Client: The target is a flavin reductase from unclassified Cyanobacteriota: MSTTVGQQAPETFAKALGRVASGIYIISTGRLPDAQGMLTSWVMQAGFEPPQLTIAVARERSILPKLAVGSMLVVNILGEQSNELMKPFVKTQDNAFESLSTEQNEFGVILKDAVAFLNAEVKDQWVLGDHVVLQCLVHEGKMLREDIQPWVHVRKNGFNY

The starting design is a nanobody: QVQLVESGGGSVQAGGSLRLSCAASGNTSNINSMGWFRQGPGKEREGVASIDTGDGFTYYTDSVKGRFTISQDNAKNTIYLQMNSLKPEDTAMYFCAGFEVVRNSDGRRSLTWYWGRGTQVTVSS

The predicted pose of the binder on its target:
């Protein structure tokens, strides 16, 4: 907790912070059967030219050392009611992809039941306290399920996922 | 080159304590963070605790908060993990890890990771 002049205590703005809405995503890297995935909500578009994303990854996540600059990854965009896609990634486990319909490419693992996917490359990494923010260049992507609304996620407390 | 060497692993009864050490050697002046990951049977490797070497801020995964304490001795380039109130679920190979932030030729940043060989911690019920 910070006591710096001009900064409010974290608990005084937790509800407001939780209203920073996000999507729900599974990012993946590597090749099956050794590919890793991570459930995350902290993906944000960061530019049109070139097309870019930021992805915040908690520093304790095992995928982080696999996402050095130059690494390839897939951002799977989840739609509403995608609990079955999320379930294998709620807990860290080696076989998360085995129960899912998937496609392997050179960037990682696509979840075929996602709304869309984006193939991306890590270009920069910024250590921001308890998270590392990845700047990612988007190379390509495709819509998979145009009839499904992307999931919008908000939190009651912005200090929880 | 940076070399990380762990020590202090072993077997202990549930509720007991262990203290892990990790000594860094080589070109250690540019290390930005050091910490511990662990890998239990049939599980993915996960971060446990880390410390930023410059300002001393510490970070813990939720399952160890209040039980584990990470600390550093900057003069010896060594970090410690004090593990109290150990549970069978803490059984894992514990790896010392660290990274430095390296600037590329275009000014962008990359994390270069260093890993120890690991030390086994076994907590019996």
């Amino acid at each position: 907790m910070s006591t710096t002049v001009g900064q409010q205590a974290p608990e005084t703005f937790a509800k407001a912070l939780g209203r920073v809405a996000s999507g729900i995503y599974i990012i993946s890297t590597g090749r099956l059967p050794d590919a890793q995935g991570m459930l995350t909500s902290w993906v944000m578009q960061a530019g049109f030219e070139p097309p870019q994303l930021t992805i915040a990854v908690a520093r304790e996540r095992s995928i982080l050392p696999k996402l050095a600059v130059g690494s390839m990854l897939v951002v799977n965009i989840l739609g509403e009611q995608s609990n079955e896609l999320m379930k294998p990634f709620v807990k860290t486990q080696d076989n998360a992809f085995e129960s899912l319909s998937t496609e392997q490419n050179e960037f990682g693992v696509i979840l075929k039941d996602a709304v869309a996917f984006l193939n991306a490359e890590v270009k920069d990494q910024w250590v921001l306290g308890d998270h590392v923010v990845l700047q990612c260049l988007v190379h390509e992507g495709k819509m998979l399920r145009e009839d499904i609304q992307p999931w919008v996620h908000v939190r009651k407390n912005g200090f929880n996922y | 080159q940076v070399q990380l060497v762990e020590s202090g692993g072993g077997s202990v009864q549930a509720g007991g304590s262990l203290r892990l050490s990790c000594a860094a050697s080589g070109n250690t002046s540019n290390i930005n963070s050091m910490g511990w990951f662990r890998q239990g049977p049939g599980k993915e490797r996960e971060g446990v605790a880390s410390i930023d070497t410059g300002d001393g801020f510490t970070y813990y995964t939720d399952s160890v908060k209040g039980r584990f304490t990470i600390s550093q001795d900057n003069a010896k380039n060594t970090i410690y993990l004090q593990m109290n109130s150990l549970k069978p679920e803490d059984t894992a190979m514990y790896f010392c890890a660290g990274f430095e932030v390296v600037r590329n030729s275009d000014g962008r940043r990359s994390l270069t990771w260093y890993w120890g060989r690991g030390t086994q911690v076994t907590v019996s019920s």

How does it sit?

Consultant: The structures and outcomes here are all computed predictions of the interface, not measurements. Numbering runs sequentially along each chain, not by an antibody scheme.

The binder's CDR3 lies along the target strand from Lys123 to Val127, held by binder Arg109 and Leu111. Binder Trp113 and Trp115 cover the target helix around Pro65. Binder Ser33, Ser50, Asp52 and Tyr59 surround the target's loop residue Arg59, while the framework hydrogen-bonds to target Gln36, Glu60 and Ser62.

Client: Take that as the reference. What about Ser110Asn in CDR3, where the serine rests against target Val69?

Consultant: This mutant ranks higher and becomes the reference. Asparagine keeps the packing and adds a hydrogen bond to the backbone of target Val69, probably because its amide reaches farther than serine's hydroxyl.

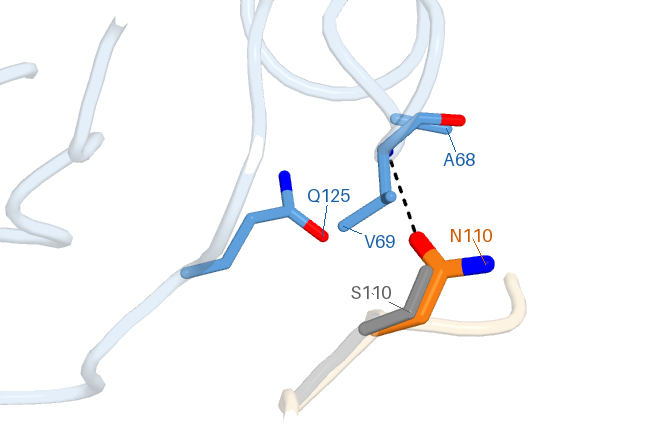
Ser110Asn, with the old side chain gray, the new one orange, and target Ala68, Val69 and Gln125 blue. These views use one predicted model apiece and draw its polar contacts as dashes; the description keeps to bonds found in a majority of the models.

Client: And Tyr59Asp in CDR2? The tyrosine hydrogen-bonds to target Arg59 and lies against Arg59, Gly129 and Asp130.

Consultant: It is expected to reduce affinity greatly. The ring's contacts vanish, and a negative charge lands near target Glu60 and Asp130. Lost packing and repulsion probably both contribute.

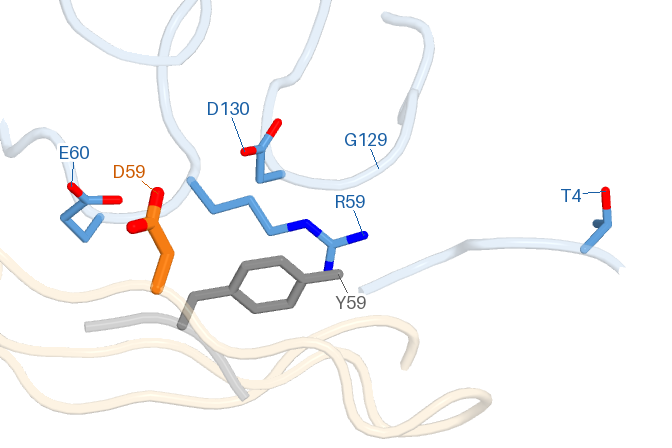
Tyr59Asp beside target Arg59, Glu60, Gly129 and Asp130.

Client: What of Arg109Tyr? This CDR3 arginine forms a salt bridge with target Asp124 and leans on Trp126, while its backbone bonds to target Asp124 and Gln125.

Consultant: The mutant ranks far lower, and no reliable binding arrangement emerges. Tyrosine cannot supply the salt bridge, which may help hold the loop against the strand.

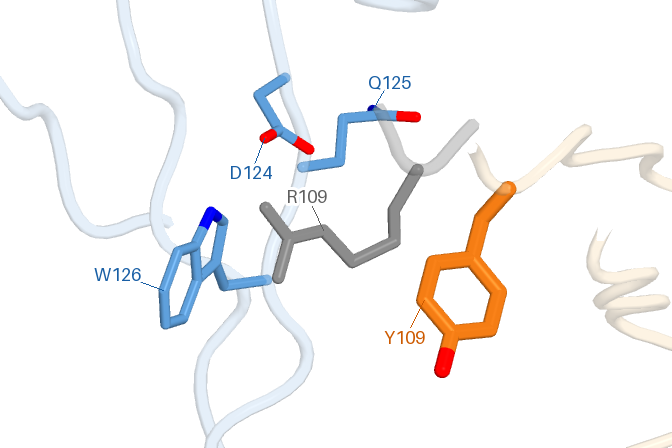
Arg109Tyr laid onto the earlier design's pose, with target Asp124, Gln125 and Trp126.

Client: Suppose those positions, facing target Arg59 and Asp124 respectively, change together as Tyr59Asp/Arg109Gln?

Consultant: That is expected to be a much weaker binder, with no dependable placement. Tyr59Asp is already costly alone, so glutamine's share is unknown.

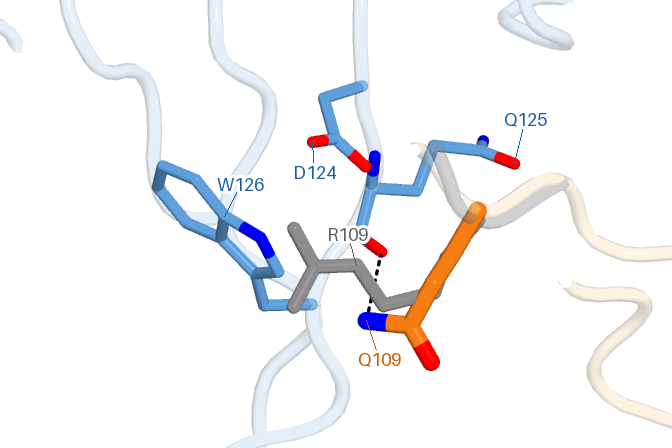
Arg109Gln with target Asp124, Gln125 and Trp126.

Client: How about Ser50Thr/Tyr59Lys in CDR2? The serine only grazes target Arg59, while the tyrosine covers it along with Gly129 and Asp130.

Consultant: It ranks lower. Threonine meets target Arg59 and Glu60, and lysine contacts target Glu60 and forms a salt bridge with Asp130. A complementary charge may not make up for the ring, though threonine could share the blame.

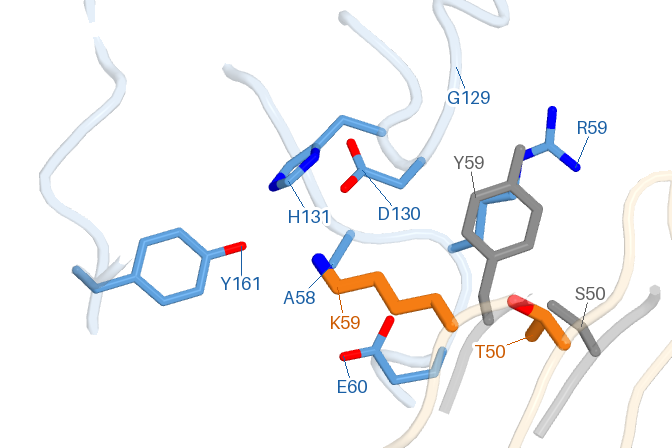
Ser50Thr/Tyr59Lys near target Arg59, Glu60, Gly129 and Asp130.

Client: What does Asn110Asp do, given the asparagine's packing and hydrogen bond at target Val69?

Consultant: It is expected to reduce affinity, so asparagine stays. Aspartate keeps both interactions, so the contacts don't explain the drop. One possibility is that a charged group pays more for shedding water here.

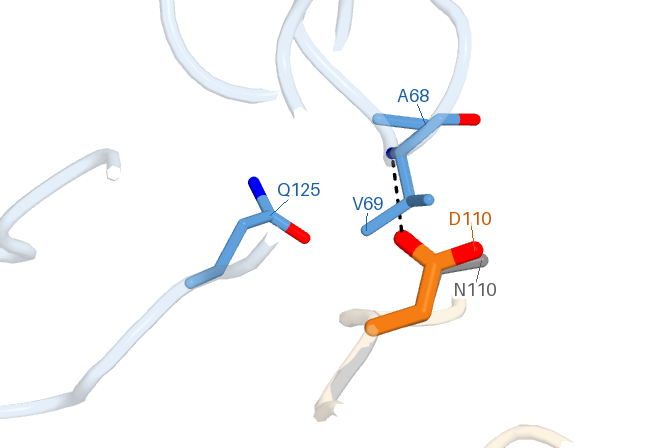
Asn110Asp beside target Ala68, Val69 and Gln125.

Client: And Gly56Asp, at a CDR2 position with no lasting target contact?

Consultant: It ranks about the same and is not kept. Aspartate finds no steady partner either, which probably explains the tolerance.

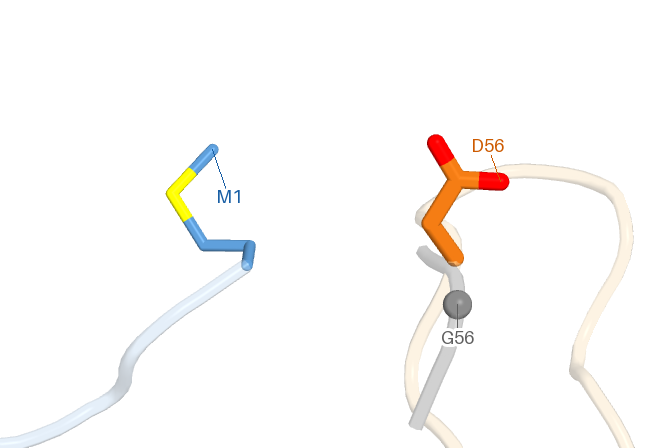
Gly56Asp with target Met1.

Client: Consider Phe57Asn/Arg108Trp. The CDR2 phenylalanine has no consistent contact, and the CDR3 arginine lies against target Lys123 and Asp124, near the lysine's like charge.

Consultant: This one ranks far lower and cannot be placed with confidence. Tryptophan may be too bulky beside the strand, or the phenylalanine's loss may unsettle CDR2; the effects are not separated.

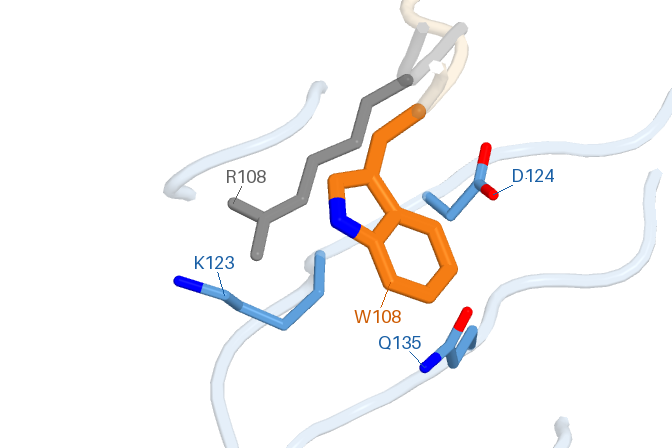
Arg108Trp with target Lys123, Asp124 and Gln135.

Client: What about Ser33Gly/Thr58Val/Trp113Thr? The CDR1 serine hydrogen-bonds to target Arg59, the CDR2 threonine has no regular partner, and the CDR3 tryptophan covers target Leu64 and Pro65.

Consultant: A much weaker binder is expected, its position unresolved. Removing the broad ring from that hydrophobic patch is a plausible cause, but so is losing the serine's bond.

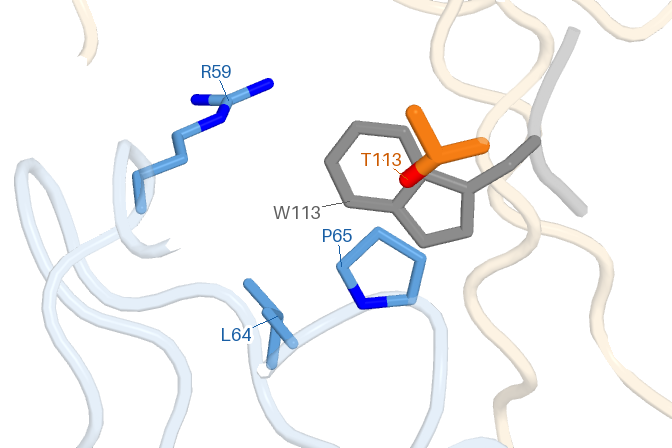
Trp113Thr with target Arg59, Leu64 and Pro65.

Client: And Ile31Leu/Phe57Ile/Arg108Ser? The first two, in CDR1 and CDR2, lack steady contacts, while the arginine adjoins target Lys123 and Asp124.

Consultant: Together they are expected to enhance affinity, and all three join Asn110 in the reference. Leucine remains unengaged, isoleucine brushes target Ser2, and serine rests on target Asp124. Easing repulsion from target Lys123 without adding bulk may help, though no replacement can be credited alone.

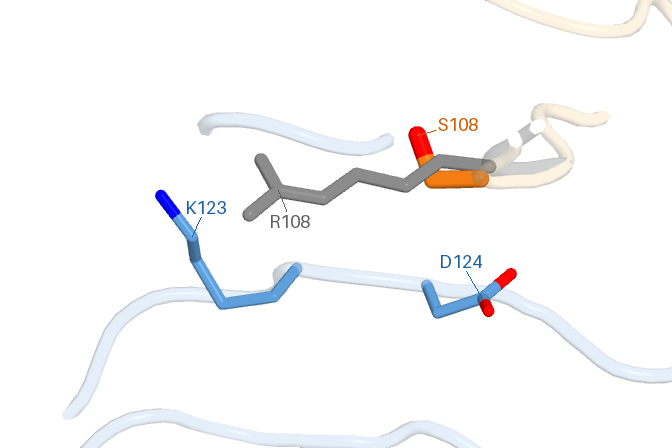
Arg108Ser beside target Lys123 and Asp124.

Client: What happens with Leu111Glu? This CDR3 leucine sits against target Gln125 and Val127, its backbone bonded to the glutamine.

Consultant: The mutant ranks far lower, with no trustworthy pose. Glutamate probably puts a charge where the strand favors a nonpolar side chain.

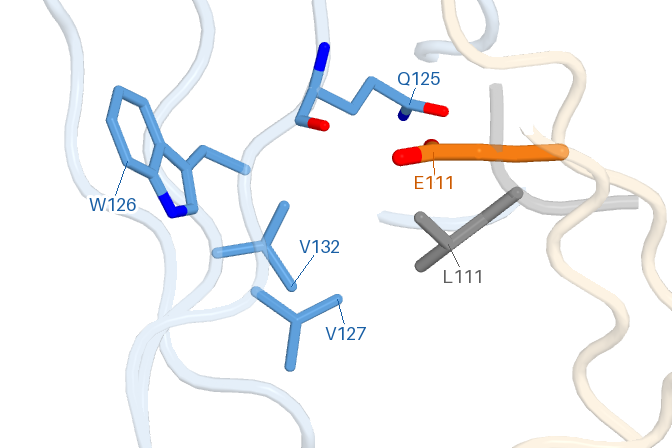
Leu111Glu laid onto the earlier design's pose, with target Gln125, Trp126, Val127 and Val132.

Client: How does Ser33Ile/Ser50Thr fare? The first serine hydrogen-bonds to target Arg59, and the second only skims it.

Consultant: It is expected to reduce affinity sharply. Isoleucine trades the bond for packing, while threonine bonds to target Arg59 and contacts Glu60. Meanwhile binder Glu44, in the framework, loses its hold on target Gln36, Ser62 and Thr92, suggesting that the branched side chains shift the nanobody.

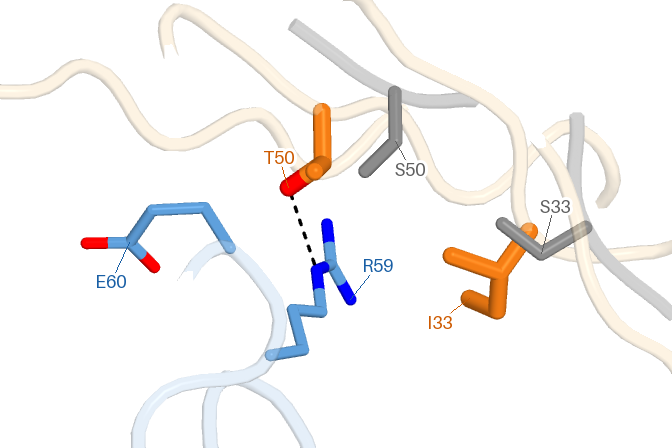
Ser33Ile/Ser50Thr with target Arg59 and Glu60.

Client: Within CDR3, what of Ser108Arg/Leu111Asn/Trp113Val? On the target, the serine touches Asp124, the leucine Gln125 and Val127, and the tryptophan Leu64 and Pro65.

Consultant: It ranks far lower, and the predictions settle on no convincing complex. Two hydrophobic contacts are probably weakened and a likely repulsion restored, in unknown shares.

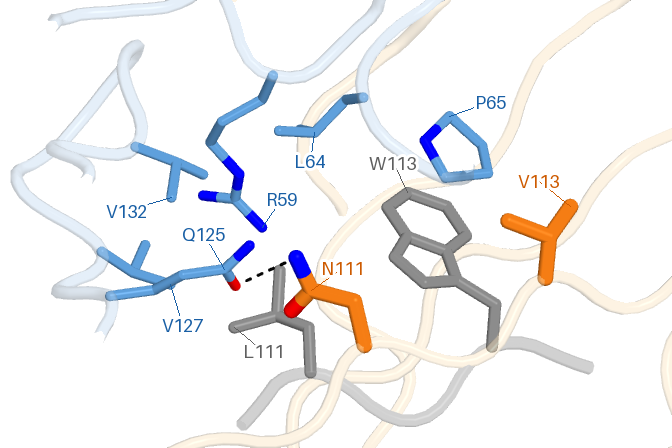
Leu111Asn/Trp113Val with target Leu64, Pro65, Gln125 and Val127.

Client: And Tyr59Asn/Trp113Leu? The tyrosine spans target Arg59, Gly129 and Asp130, and the tryptophan covers the helix.

Consultant: This is expected to be a far weaker binder, of uncertain orientation. The smaller side chains presumably cannot cover what the two aromatic residues do.

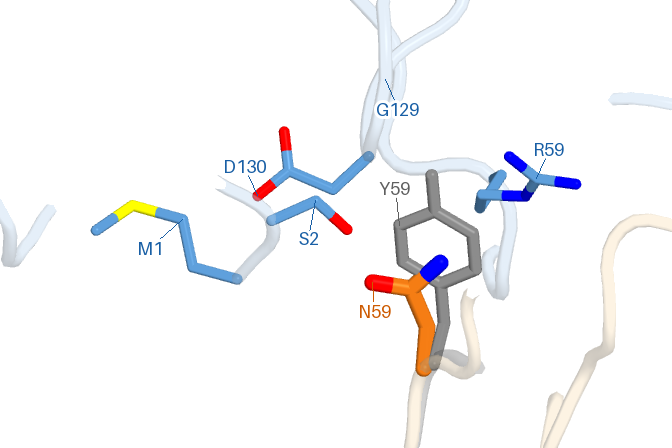
Tyr59Asn laid onto the earlier design's pose, with target Arg59, Gly129 and Asp130.

Client: What about Tyr59Asn/Ser108Phe, changing that same tyrosine and the serine on target Asp124?

Consultant: The pair ranks far lower. Asparagine hydrogen-bonds to target Glu60 and phenylalanine lies on target Lys123 and Asp124, but binder Glu44 loses its bonds to target Gln36 and Ser62. The new contacts apparently do not repay those losses and the missing tyrosine ring.

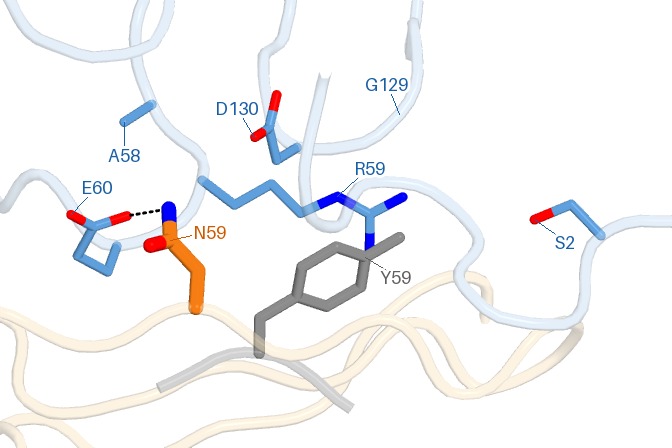
Tyr59Asn near target Arg59, Glu60, Gly129 and Asp130.

Client: How about Tyr59Phe/Asn104Thr/Asn110Ala? Besides the tyrosine on target Arg59, it changes two CDR3 asparagines: the first grazes target Val69, and the second bonds to its backbone.

Consultant: These are expected to reduce affinity greatly. Phenylalanine preserves the ring's packing, threonine has no steady contact, and alanine touches target Val69 without the hydrogen bond. Binder Glu44 also loses its bond to target Ser62. The lost bonds may matter, as may tyrosine's hydroxyl, but neither is isolated.

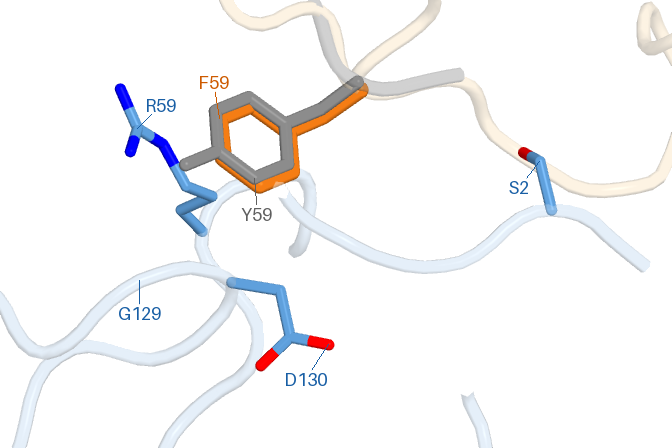
Tyr59Phe with target Arg59, Gly129 and Asp130.

Client: And Asn104Leu/Thr112Val in CDR3? The asparagine just reaches target Val69, and the threonine has no consistent partner.

Consultant: This mutant ranks higher, and both replacements enter the reference. Leucine settles against target Val69, valine makes no steady contact, and binder Tyr59 regains a hydrogen bond to target Arg59. Better hydrophobic packing is a likely reason, although valine could contribute through loop shape.

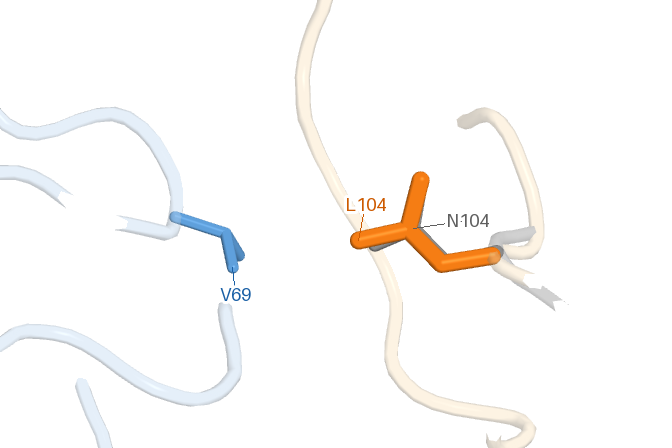
Asn104Leu beside target Val69.

Client: Which design is best overall?

Consultant: The one carrying Ile31Leu/Phe57Ile/Asn104Leu/Arg108Ser/Ser110Asn/Thr112Val. It ranks far higher than the start, with a confidently predicted interface.

Its sequence is: QVQLVESGGGSVQAGGSLRLSCAASGNTSNLNSMGWFRQGPGKEREGVASIDTGDGITYYTDSVKGRFTISQDNAKNTIYLQMNSLKPEDTAMYFCAGFEVVRLSDGSRNLVWYWGRGTQVTVSS

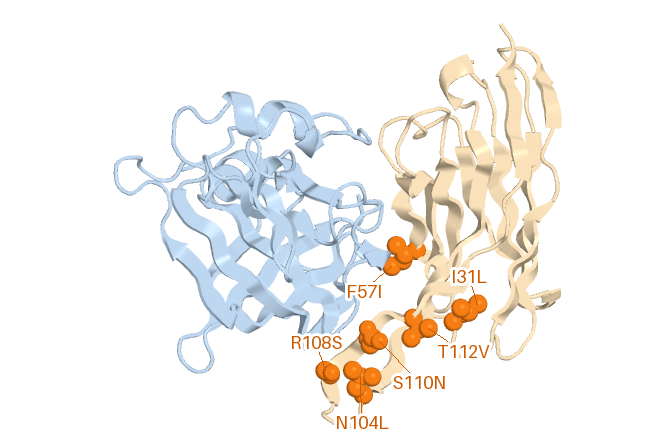
The whole final complex, with the target pale blue, the binder pale orange, and side chains that differ from the start as orange spheres.

Client: So what does this target want from a binder?

Consultant: Along the target strand, the predictions favor a positive Arg109 opposite target Asp124 and a nonpolar Leu111 against target Val127. Around target Arg59, they favor binder Tyr59, with small serines at 33 and 50. Binder Trp113 supplies a broad ring for the helix. At target Val69, they favor a neutral hydrogen-bonding Asn110 and probably a hydrophobic Leu104, while a small, uncharged residue seems to suit binder position 108.

The evidence is firmest at binder positions 59, 109, 110 and 111, where replacements appear singly; the rest is inferred from combinations. The predictions argue against acidic side chains at 59, 110 and 111, against shrinking the aromatic anchors, and against gaining local contacts at the expense of the framework's hydrogen bonds.